# Fitting a minibinder to the loops of WcaF

The surface covered by this binder was a spread of loops, rich in aromatic side chains, on WcaF, a putative bacterial acetyltransferase of colanic acid biosynthesis.

Target sequence: MILRGFGATIAHTAGIYPSARIWSPANLEVGDYAFIGPDVTVYSMGRIVLEPYALVSQGAYICAGTHDIEDVNFQLRSAPIRIEARAWVAAQAFVGPGVTVGRGAVLGARSCAFKNLEPWTVYVGNPAKAIKPRNVRFPDCPN

Starting binder, 64 residues: GPVRIATELPADATPEDMLFMAAIKYNQAMPDAQDNDPEAEKISDREYRFTFSDGSVVTVRRVD

The binder laid its helix across the target's Phe35, Tyr53, Leu55 and Arg86. The loop after the helix reached the target's Gln58 and Trp88, while several binder residues gathered around Phe138 in the target's tail. All structures and binding effects described here were computed, not measured. Each trial altered the working design, meaning the best design up to that point.

## The helix against the target's loops

Trial 1 made the change F20Q, and the variant was predicted to bind more tightly than the start. Binder Phe20 had rested against the target's Tyr53, Arg86, Trp120 and Arg134. Glutamine instead hydrogen-bonded to the target's Arg134 and to its backbone at Tyr53, Arg86 and Ala87, probably satisfying polar groups that a phenyl ring could not. The change was carried forward.

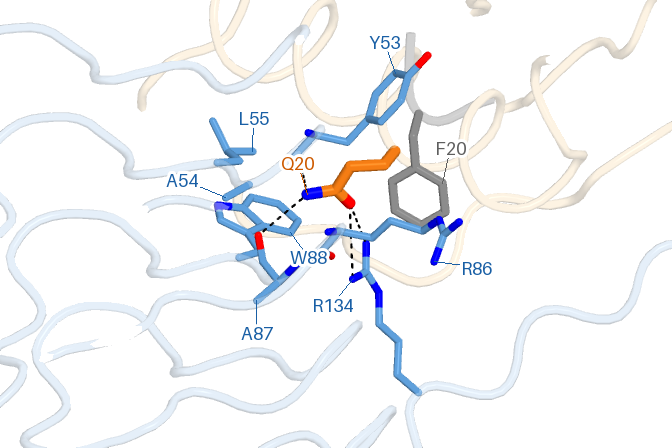
F20Q, with the old side chain gray, the new one orange, and target residues including Tyr53, Arg86 and Arg134 blue. In every panel, a dashed line is a polar contact in that particular model; some don't hold up in repeat predictions, and the text doesn't count them.

In trial 2, the N27L and P31G variant looked like a worse binder than the working design in the prediction. Leucine gave up binder Asn27's hydrogen bond to target Ser57, while glycine preserved a backbone bond to target Gln58. The missing bond or a floppier loop could have been responsible. Neither change was kept.

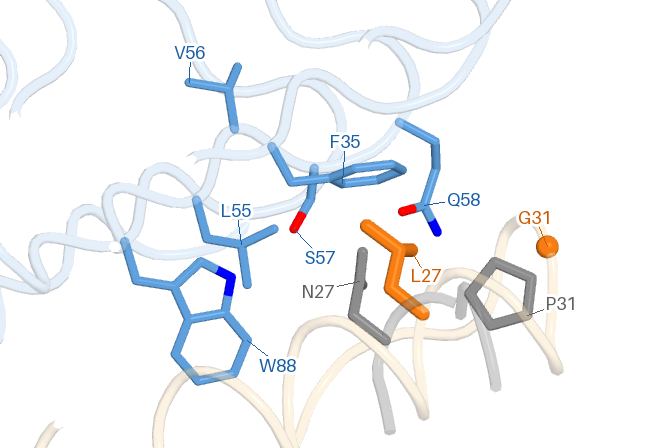
N27L and P31G beside target Phe35, Ser57 and Gln58.

Trial 3 tested Q20I, and the computed verdict was a large loss. The binder could no longer be placed reliably on the target. Isoleucine lacks glutamine's amide and branches close to the backbone, a shape that may have fitted this site poorly. Binder Gln20 stayed.

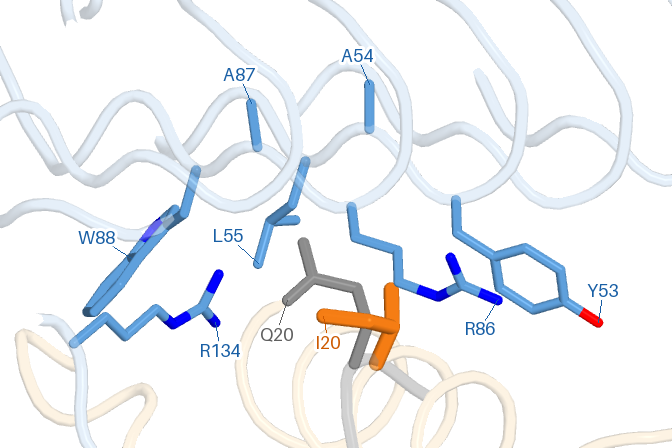
Q20I among target Tyr53, Arg86, Ala87 and Arg134.

## The fourth strand, the loop and the helix ends

With T59D applied in trial 4, binding was expected to remain about the same. Neither side chain made lasting contact with the target from the binder's fourth strand, and threonine was retained.

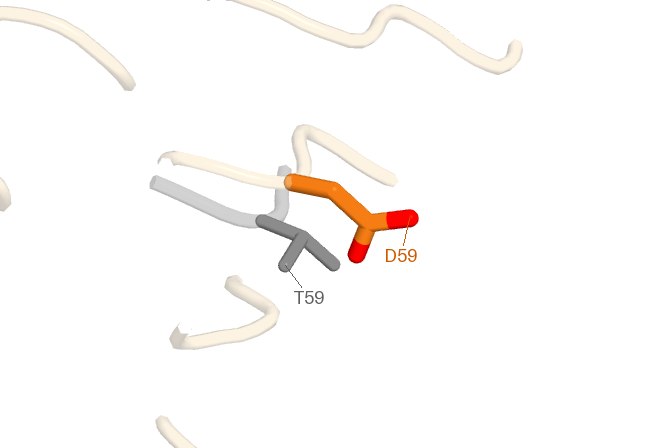
T59D, with no target residue near enough to draw.

Trial 5 set D35N against the working design, and the two were predicted to bind about equally. Aspartate had only grazed target Trp88, and asparagine brushed it and nearby residues just as lightly. The charge apparently mattered little in this setting, and the change was dropped.

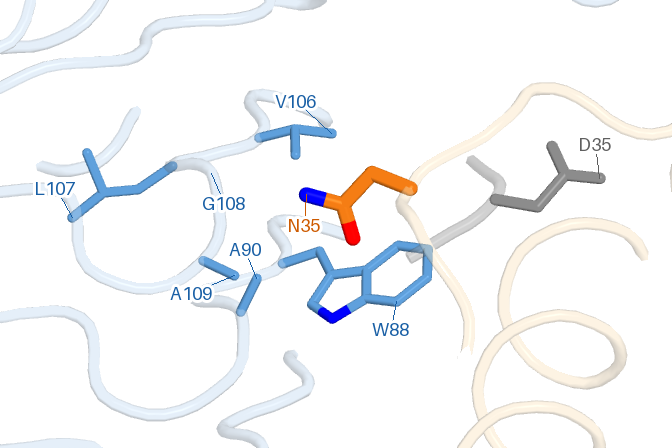
D35N near target Trp88, Ala90 and Ala109.

The L19V and Q34S variant of trial 6 looked, as modelled, like a poorer binder. Valine still met the target's Val136 and Phe138, but serine lost binder Gln34's contact with target Ala109 and scarcely reached target Trp88. Both side chains had been shortened, so either might have loosened the fit. The pair was discarded.

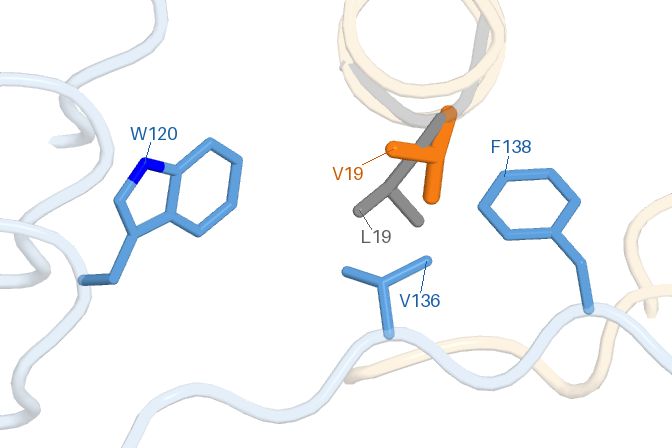
L19V beside target Trp120, Val136 and Phe138.

Trial 7 combined N27Q and D35K, and the predicted verdict was a loss. Glutamine hydrogen-bonded to the target's Ser57 and Gln58, and lysine lay against its Trp88. However, binder position 27 left target Leu55, and the binder's Gln34 and Asn36 lost their packing. These losses may have outweighed the new contacts, and the working design stood.

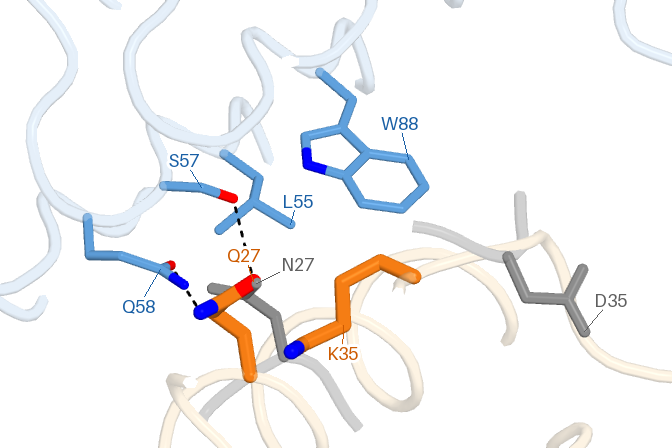
N27Q and D35K with target Leu55, Ser57, Gln58 and Trp88.

When P15F and N27F were applied in trial 8, binding was expected to weaken sharply. Binder Pro15 had touched target Phe138, and binder Asn27 had bonded to target Ser57, but the variant had no dependable bound arrangement. Either new ring might have crowded the interface, and both were rejected.

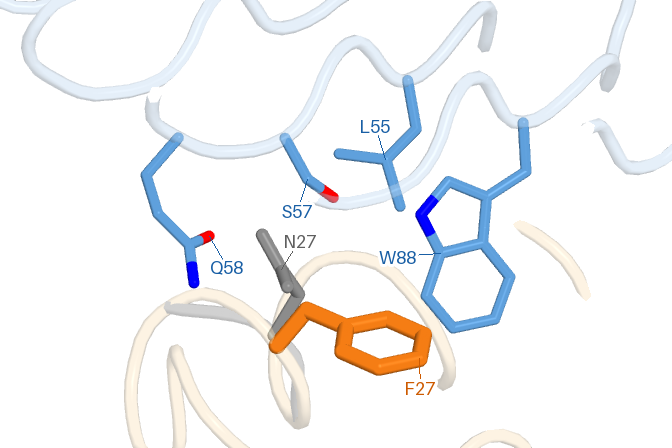
N27F laid onto the earlier design's pose, near target Leu55, Ser57 and Trp88.

## The aromatic patch

Trial 9 compared L9A with the working design and predicted weaker binding. Binder Leu9 had reached from the first strand to the target's Tyr33 and Tyr53. Alanine, presumably too short, held neither ring, so leucine remained.

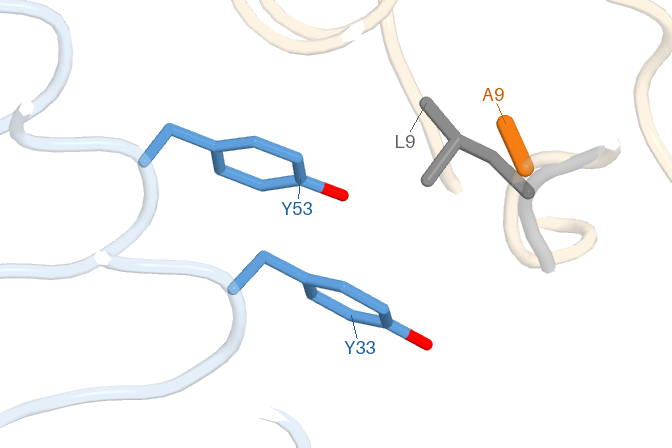
L9A opposite target Tyr33 and Tyr53.

In trial 10, the modelled I24W variant looked like a far worse binder. Binder Ile24 had nestled among the target's Phe35, Tyr53 and Leu55. Tryptophan lost the tyrosine contact, and the binder's Met21 and Asn27 also lost packing, suggesting that the bulky ring displaced its neighbours. It was not adopted.

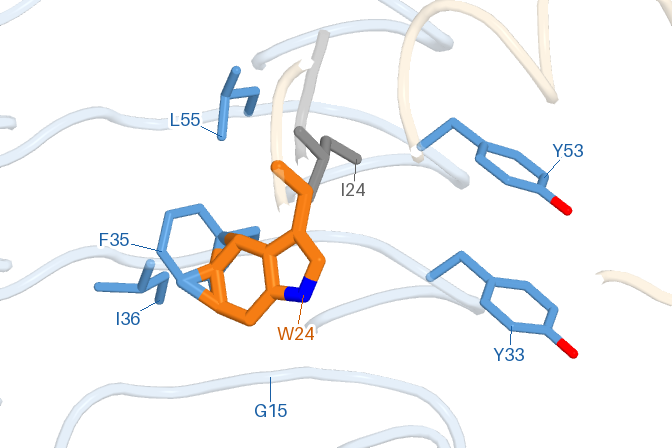
I24W among target Tyr33, Phe35, Tyr53 and Leu55.

For L9F in trial 11, the computed verdict was a large loss. Like alanine, phenylalanine failed to settle against the target's Tyr33 and Tyr53. The site seemed to need leucine's size and shape as well as its hydrophobicity, and binder Leu9 was kept.

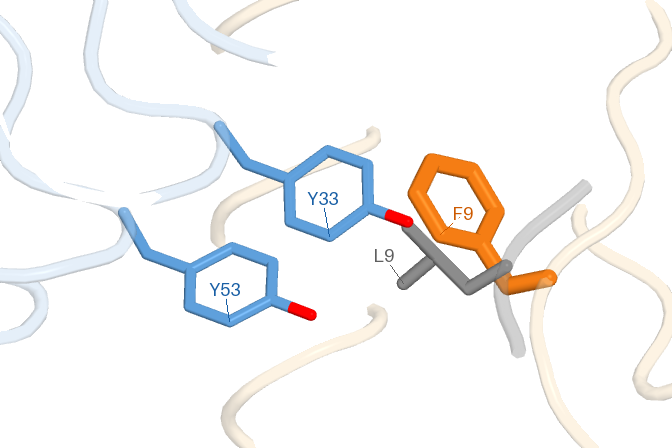
L9F beside target Tyr33 and Tyr53.

## The loop and the middle of the helix

With Q34F and D37E applied in trial 12, binding was expected to strengthen. Phenylalanine maintained the contact with target Ala109, offering it a less polar partner. Glutamate preserved aspartate's salt bridge to target Lys132 and, being one carbon longer, also reached the target's Arg134 and Asn135, hydrogen-bonding to the latter's backbone. Neither change could be credited alone, and both entered the working design.

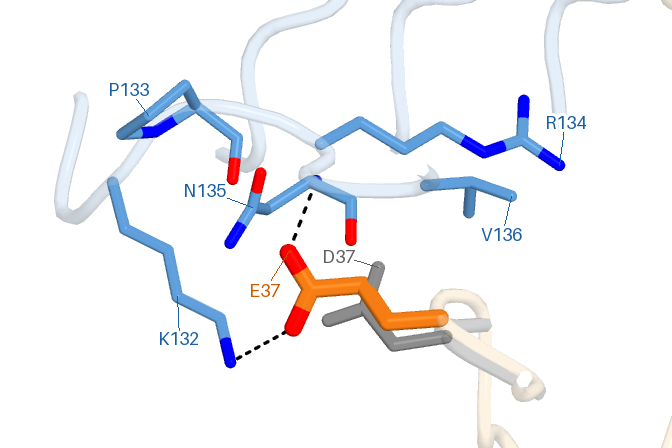
D37E alongside target Lys132, Arg134 and Asn135.

Trial 13 set Q20M against this new working design, and the variant was predicted to bind more tightly. Methionine surrendered glutamine's hydrogen bonds but stayed against the target's Tyr53 and Arg86 and added its Leu55 and Trp88. The binder's loop gained hydrogen bonds to target Ser57 and Gln58, although the bridge to target Lys132 disappeared.

Glutamine and methionine are both slender and flexible, unlike phenylalanine and isoleucine, so shape may have mattered more here than polarity. Methionine was carried forward.

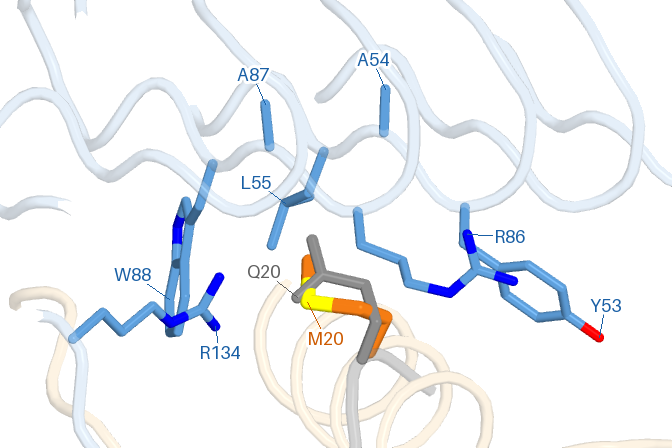
Q20M among target Tyr53, Leu55, Arg86 and Trp88.

Trial 14 made L19V alone, and in the prediction it looked like a much worse binder. Valine touched the target's Val136 and Phe138 just as leucine had, so these contacts did not explain the result. Elsewhere, binder Glu16 left target Phe138, and binder Asp35 left target Ser57 and Trp88, perhaps reflecting a wider shift. Leucine stayed.

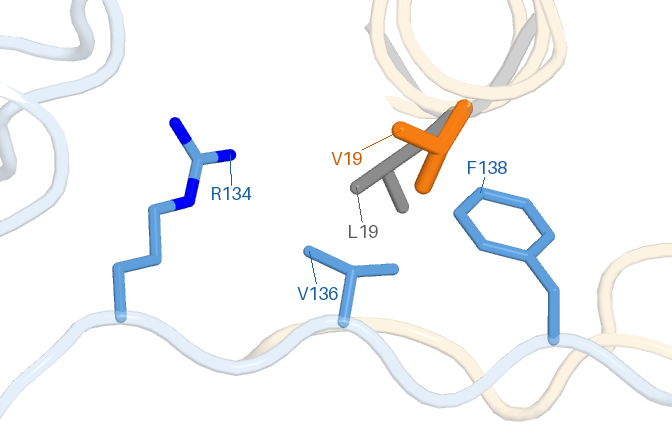
L19V near target Arg134, Val136 and Phe138.

Trial 15 tested I24Y, and the predicted verdict was a heavy loss. Isoleucine had sat against the target's Phe35 and Leu55, whereas tyrosine left the binder without a trustworthy placement. As with tryptophan, the ring was probably too large, and the change was set aside.

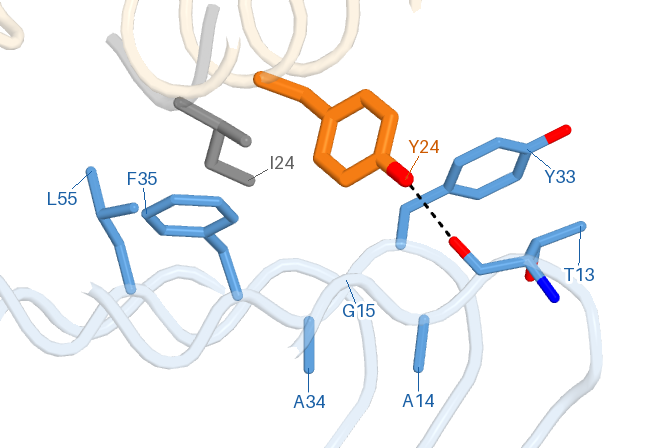
I24Y with target Tyr33, Phe35 and Leu55.

## The rim of the interface

When R49K was applied in trial 16, binding was expected to weaken. Binder Arg49 had only skimmed target Cys141, and lysine made no persistent contact. The backbone hydrogen bonds from binder Lys42 to the target's Pro139 and Cys141 also vanished. Arginine may have supported that pairing indirectly, and it was retained.

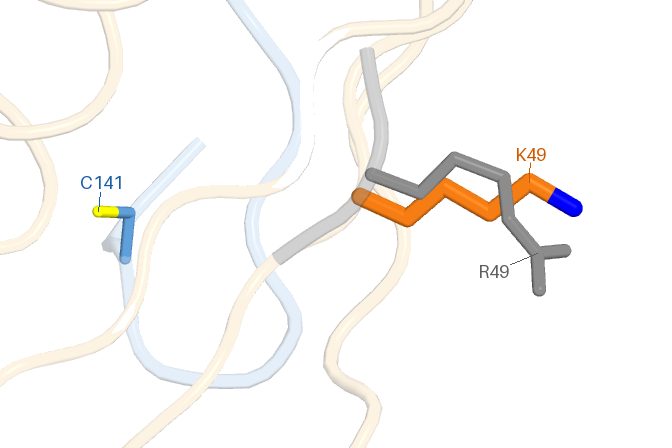
R49K near target Cys141.

Trial 17 compared M21V with the working design, and the variant was predicted to bind more weakly. Methionine had touched target Tyr33; valine met target Tyr53 instead, and binder Ala23 lost contact with target Trp88. The shorter, branched side chain may have seated the helix less well, and it was not kept.

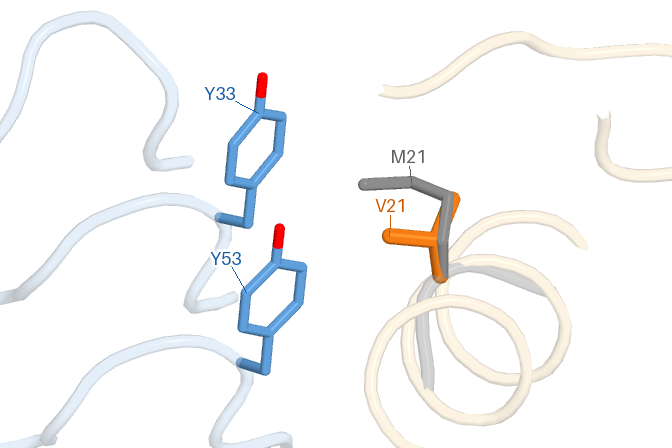
M21V beside target Tyr33 and Tyr53.

## What WcaF wanted from a binder

The best design overall came from trial 13. It differed from the start by F20M, Q34F and D37E, was predicted to bind far better, and had a confidently modelled interface.

Final sequence: GPVRIATELPADATPEDMLMMAAIKYNQAMPDAFDNEPEAEKISDREYRFTFSDGSVVTVRRVD

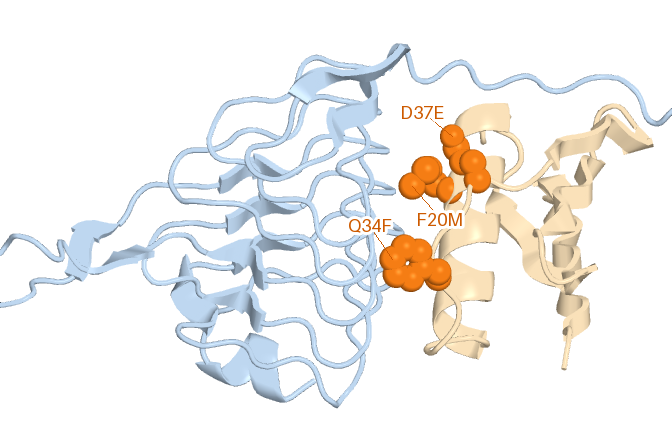
The whole final complex, with the target pale blue, the binder pale orange, and side chains that differ from the start as orange spheres.

The predictions favored closely fitted, nonaromatic side chains against the target's rings. On the binder, these were Leu9 and Met21 beside target Tyr33, Leu19 against target Val136 and Phe138, and Ile24 against target Phe35 and Leu55. Binder position 20 did best with a long, flexible side chain, methionine ahead of glutamine.

Around this core, the predictions favored the binder's Phe34 and Glu37 as a pair, with the ring on target Ala109 and the acid ending in a salt bridge to target Arg134. They also supported keeping binder Arg49 and, less certainly because it was never changed alone, binder Asn27 with its bond to target Ser57.

The binder changes they disfavored were large rings at position 24, alanine or phenylalanine at 9, and side chains branched next to the backbone at 19, 20 and 21.